The site considered here, on the archaeal 50S ribosomal protein L6, poses a problem of mixed chemistry. Its strands and loops place aromatic and aliphatic side chains among charged and polar ones, so a binder must cover nonpolar surface while leaving the neighbouring polar groups with partners or with water.

The target sequence is: MEKRIALPEGFEAEVKNSTIMLRYGGKEEKKSFRTKNVEIEVEDSAVVVKGVNEKRKTNAIVNTIAKHIRNLIEGLSRGYEYKMRIIHSHFPMNVQVSGKEVIITNFTGEKKPRKAKIIGENTTVQVKGKDVIIRGTNKEHVGQTAANIELATRVKRKDLRIFQDGIYLVERGLVEHEQK

The starting design, a three-helix minibinder of 76 residues, is: GEEEEEEARLRKEVRALGKYLFRLFVRVGADEEMKKLYREAKEEMDKAKNDEEALKILQKYYKKVIEELEKLEAQQ

All structures and binding effects described, however plausible, are computed predictions rather than measurements. Each candidate makes one or more substitutions in the incumbent, the best design so far, and is compared with it.

## Candidate 1: K42Y

K42Y replaces a lysine in binder helix 2 that lies against target Ser89 and Phe163. On the matter of this substitution, predicted binding suffers severely. The variant has no reliable bound arrangement from which to read contacts. A rigid ring may fit poorly where a flexible chain lay, or the positive charge may be needed. The starting design remains the incumbent.

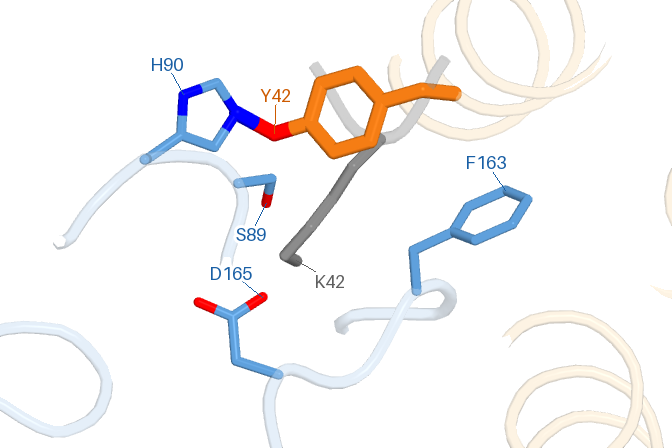
K42Y, with the old side chain in gray, the new one in orange, and target Ser89, His90, Phe163 and Asp165 in blue. Dashes in these pictures mark polar contacts in a single prediction; the discussion ignores those that don't recur across predictions.

## Candidate 2: L21M and F22L

Both substitutions fall in binder helix 1, where Leu21 touches target Phe163 and Phe22 touches both Phe163 and Tyr168. The pair, when compared with the incumbent, produces looser predicted binding. The complex cannot be modelled with confidence. Reshaping adjacent hydrophobic residues may spoil the fit around Phe163, but their effects cannot be separated, and neither is kept.

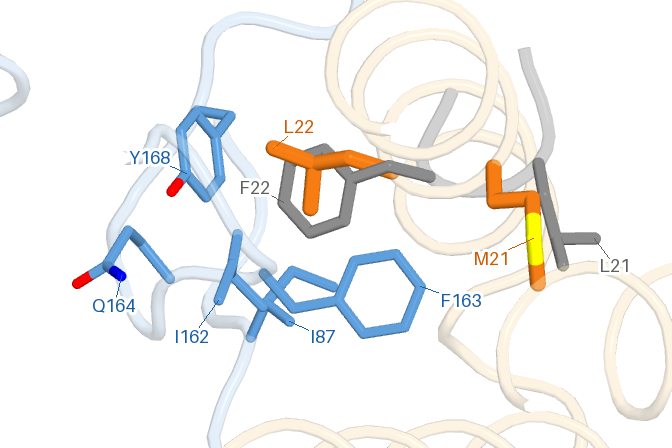
F22L and L21M, with target Ile87, Ile162, Phe163, Gln164 and Tyr168.

## Candidate 3: F25Y and E32S

F25Y adds a hydroxyl to a helix 1 ring that rests on target Phe163, while E32S removes a helix 2 salt bridge to target Lys130. The predicted call is much worse, and the pair is discarded. No dependable placement emerges. Burial of the hydroxyl, loss of the ion pair, or both could be responsible.

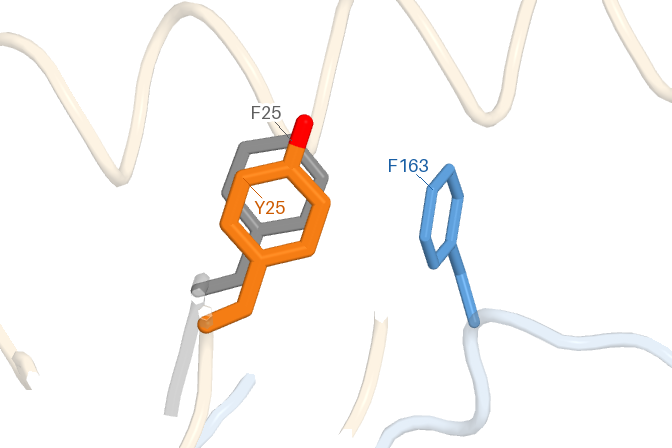
F25Y beside target Phe163.

## Candidate 4: K42M

K42M returns to the binder lysine that contacts target Ser89 and Phe163, now with an uncharged chain of similar shape. Seemingly, the variant's computed affinity is far lower than the incumbent's, and its position on the target is uncertain. Since both tyrosine and methionine fare badly, hydrophobic bulk appears insufficient here, and the charged amine probably matters. Lys42 stays.

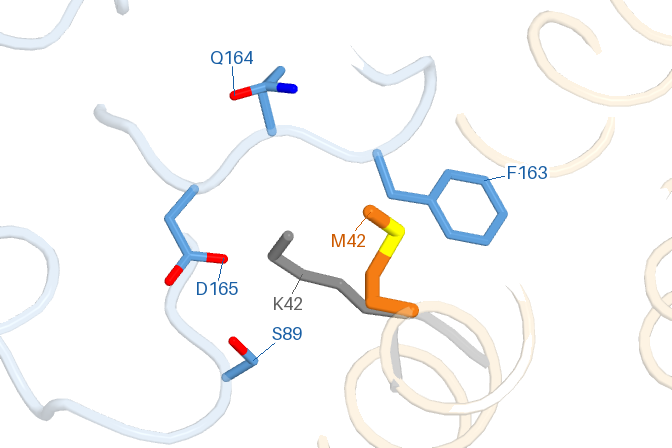
K42M, laid onto the earlier design's pose, with target Ser89, Phe163, Gln164 and Asp165.

## Candidate 5: F22H and R39Q

F22H alters the binder ring that meets target Phe163 and Tyr168, and R39Q neutralizes a helix 2 arginine lying against target Ser89. With these substitutions, predicted binding suffers greatly, and neither is retained. The new contacts cannot be assigned reliably. A polar imidazole plausibly suits this hydrophobic patch poorly, although a contribution from R39Q cannot be excluded.

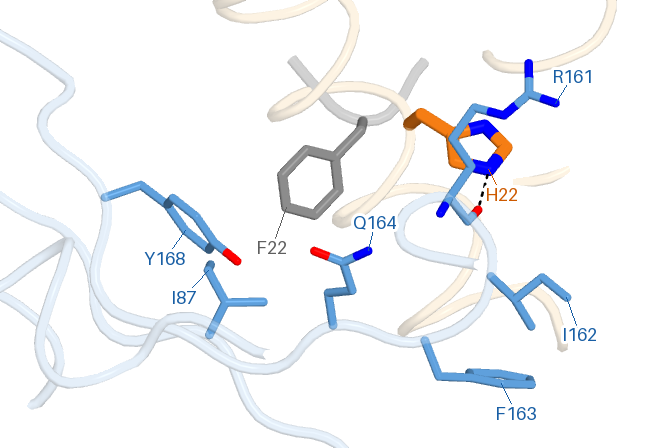
F22H, with target Ile87, Arg161, Ile162, Phe163, Gln164 and Tyr168.

## Candidate 6: F22M and E43D

F22M puts a flexible thioether in place of the ring touching target Phe163 and Tyr168. E43D shortens a helix 2 glutamate that has no lasting target contact. Compared with the incumbent, the pair produces tighter predicted binding, and both are carried forward.

Binder Met22 keeps both aromatic partners, and Asp43 hydrogen-bonds to target His90. Binder Arg39 now also reaches His90, while Tyr38 gains a hydrogen bond to the backbone of target Gln164. Adaptable nonpolar packing and the added polar contacts may each help, so neither substitution takes sole credit.

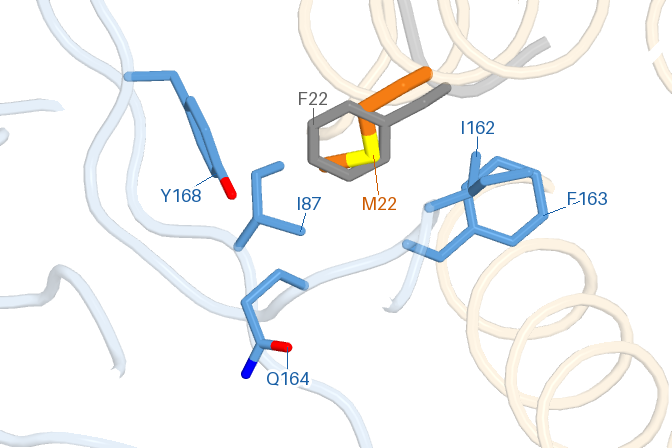
F22M, with target Ile87, Ile162, Phe163, Gln164 and Tyr168.

## Candidate 7: M45S

M45S exchanges a helix 2 methionine that contacts target Phe163 for a small polar residue. The predicted call is better, making this the new incumbent. Ser45 still touches Phe163, and binder Lys42 gains a hydrogen bond to that residue's backbone. Binder Asp46 and Leu58 also settle against target Arg161 and Ile162, respectively. Removing bulk probably lets this target loop seat more closely.

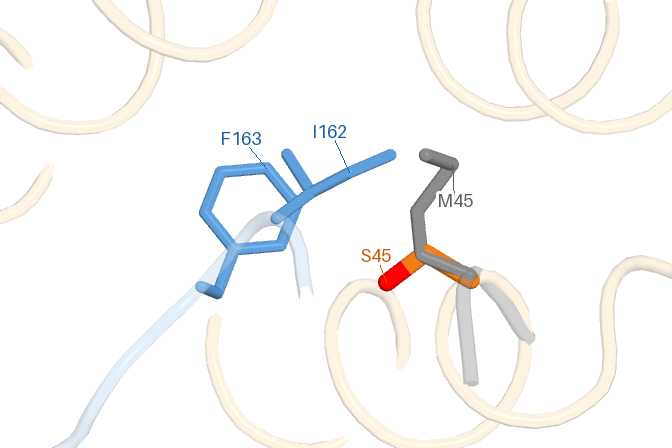
M45S beside target Ile162 and Phe163.

## Candidate 8: K35M

K35M replaces a helix 2 lysine that lies against target Lys130, bringing two positive charges close together. The variant's modelled affinity appears higher than the incumbent's, and the substitution is adopted. Met35 contacts target Ile87 instead. The likely benefit is relief of charge repulsion combined with a new hydrophobic contact on a target strand.

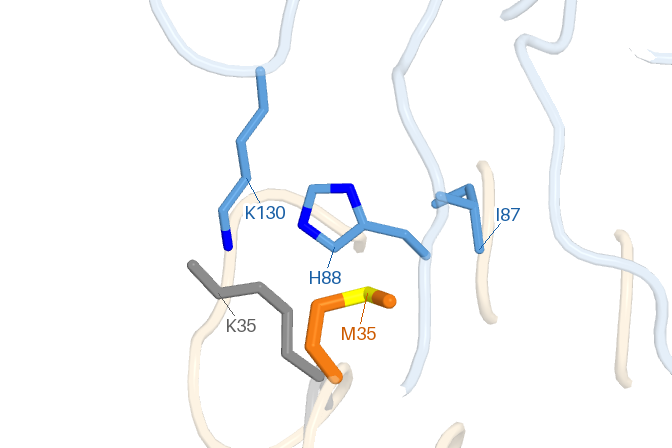
K35M, with target Ile87, His88 and Lys130.

## Candidate 9: G18A and K71R

Binder Gly18, in helix 1, only grazes target Ile162 and Phe163, and Lys71, in helix 3, makes no persistent contact. On the matter of G18A and K71R, predicted binding is essentially unaffected. Ala18 remains marginal, Arg71 stays off the interface, and binder Leu58 loses its contact with Ile162. The extra methyl group seems to add little useful packing, and the incumbent stands.

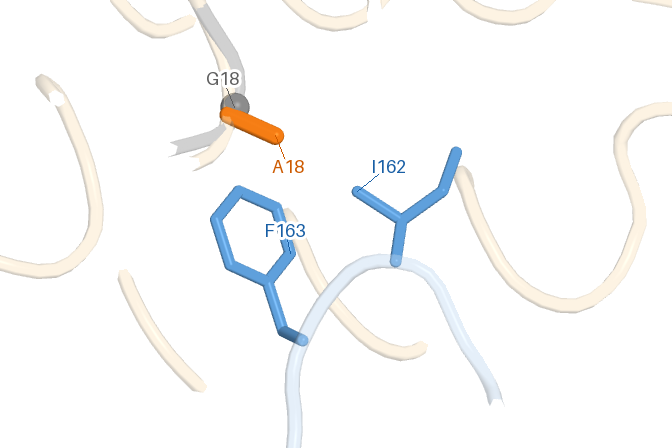
G18A beside target Ile162 and Phe163.

## Candidate 10: I66V

I66V trims one carbon from a helix 3 residue that does not engage the target. This substitution, when compared with the incumbent, produces roughly equivalent predicted binding. Val66 likewise finds no target partner, and the binder presumably absorbs so conservative a change without disturbing its binding face. Ile66 is retained.

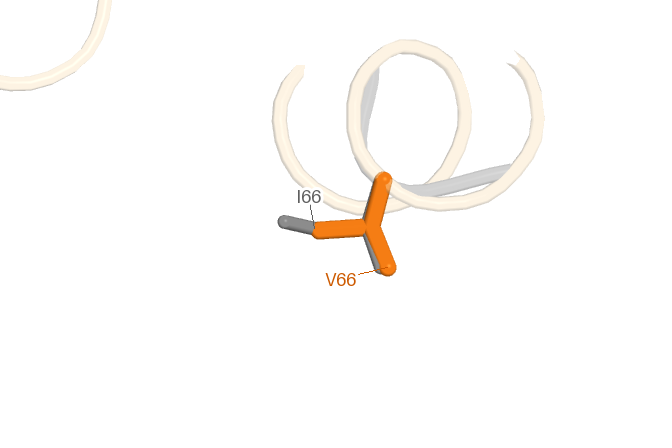
I66V, with no target residue close enough to be drawn.

## Candidate 11: K64L

K64L turns a helix 3 lysine with no stable target contact into a hydrophobic residue. The predicted call is no appreciable difference, so the incumbent is unchanged. Leu64 also lies outside the interface. The contrast with K35M suggests that the value of removing a lysine depends on what it faces.

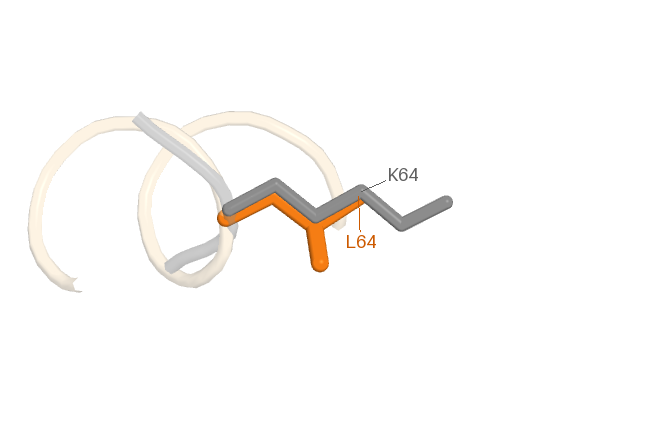
K64L, with no target residue near enough to appear.

## Candidate 12: A54R

A54R places a long, charged side chain in helix 3, where alanine just brushes target Ile162. Seemingly, the variant's predicted affinity is about the same as the incumbent's. Arg54 extends over target Leu160 and Ile162, so the added contacts do not explain the result. The cost of ordering a flexible chain may offset them. The substitution is not adopted.

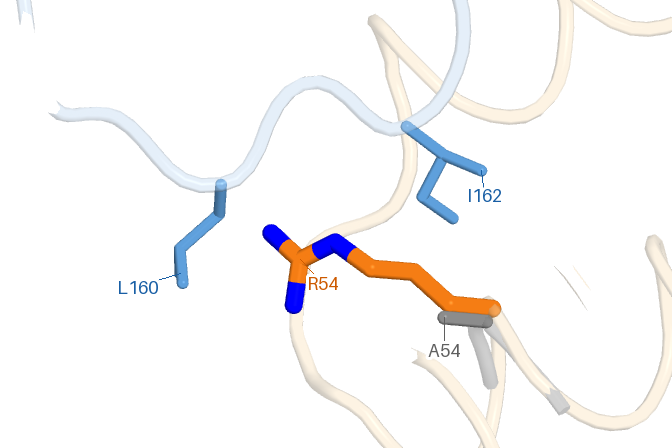
A54R beside target Leu160 and Ile162.

## Candidate 13: D43L

D43L removes the helix 2 aspartate that touches and hydrogen-bonds to target His90. With this substitution, predicted binding is largely unaffected, and the incumbent stays. Leu43 makes no lasting contact, and binder Arg39 leaves His90, while Lys42 gains contact with target Ser89. The His90 hydrogen bond thus looks dispensable, which hints, without proving it, that F22M mattered more in candidate 6.

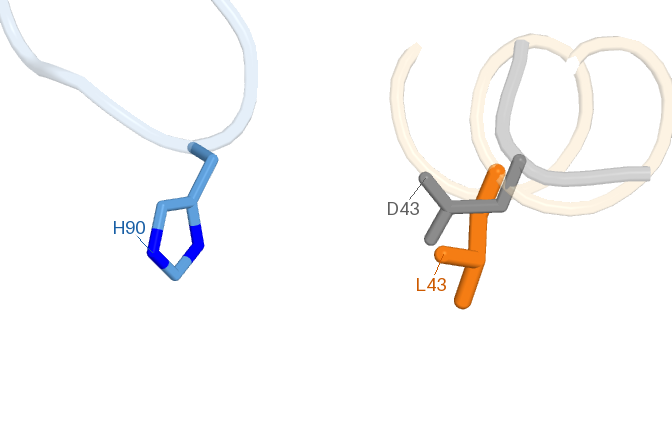
D43L beside target His90.

## Candidate 14: A54R and L58V

A54R, at the fringe of target Ile162, is now paired with L58V, which shortens a helix 3 leucine touching target Ile162 and Phe163. Relative to the incumbent, the combination produces comparable predicted binding and is not kept. Both new side chains contact Ile162, but Val58 no longer reaches Phe163. Either that contact is minor or the arginine compensates for its loss.

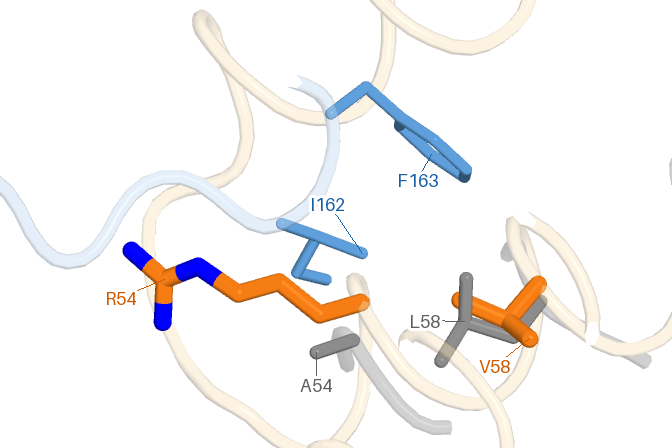
L58V and A54R, with target Ile162 and Phe163.

## Candidate 15: M22G

M22G deletes the helix 1 side chain that, in the incumbent, spans target Ile87, Phe163 and Tyr168. The predicted call is much worse, and Met22 stays. Gly22 scarcely reaches Phe163, and packing is also lost between binder Lys42 and Phe163, and between binder Arg39 and Asp43 and target His90.

Lys42 gains contact with target Ser89, and the backbone of binder Ala48 hydrogen-bonds to target Arg161, apparently without making up the deficit. Glycine probably leaves a cavity in the interface and may also destabilize the helix.

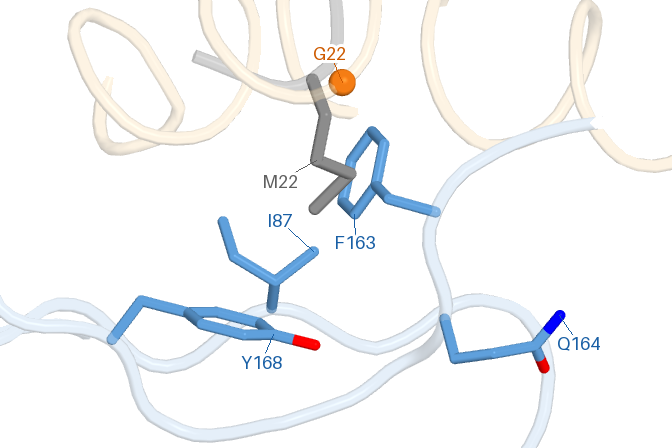
M22G, with target Ile87, Phe163, Gln164 and Tyr168.

## Candidate 16: E7R and R39A

E7R reverses a helix 1 charge outside the interface, and R39A truncates the binder arginine resting on target Ser89 and His90. The variant's computed affinity seems about equal to the incumbent's, and neither substitution is adopted. Arg7 finds no partner, while Ala39 keeps only Ser89. As with D43L, contact with His90 appears to contribute little.

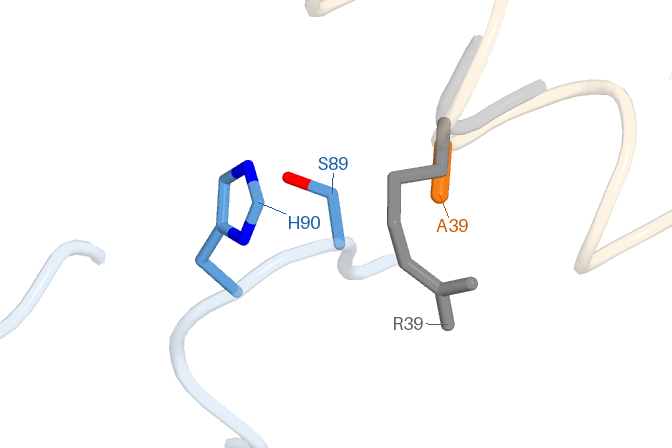
R39A beside target Ser89 and His90.

## The resulting design and what the target favors

The best design overall is candidate 8, which carries F22M, K35M, E43D and M45S. Its predicted binding is far better than that of the starting design, and its interface is modelled with confidence.

Its sequence is: GEEEEEEARLRKEVRALGKYLMRLFVRVGADEEMMKLYREAKDESDKAKNDEEALKILQKYYKKVIEELEKLEAQQ

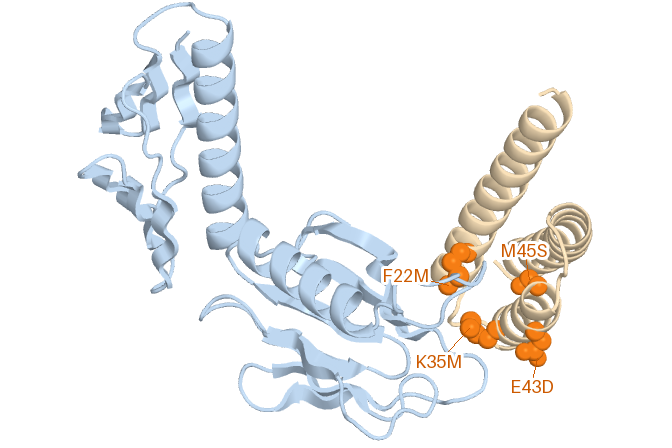
The whole final complex, with the target in pale blue, the binder in pale orange, and side chains that differ from the start as orange spheres.

The predictions favor a binder that encloses target Phe163, here with Leu21, Met22, Phe25, Tyr38, Ala41, Lys42, Ser45 and Leu58. Within this group they prefer a substantial nonpolar side chain at position 22, lysine at 42 and a small residue such as serine at 45. At binder position 35, between target Ile87 and Lys130, they prefer a neutral, hydrophobic chain.

Polar contacts complete the modelled interface. Binder Tyr38 hydrogen-bonds to target Gln164 and Asp165, and binder Asp46 forms a salt bridge with target Arg161. The binder backbone hydrogen-bonds to target Arg85 through Val26 and Arg27, and to target Lys130 through Gly29. No candidate alters these binder residues, so their importance is untested.

Binder positions 39 and 43 appear tolerant, and the substitutions away from the interface bring no predicted gain. The predictions argue against emptying position 22, replacing Lys42 with tyrosine or methionine, crowding position 45, or setting a positive charge beside target Lys130. Less certainly, because the evidence comes from paired substitutions, they also discourage more polar rings at positions 22 and 25.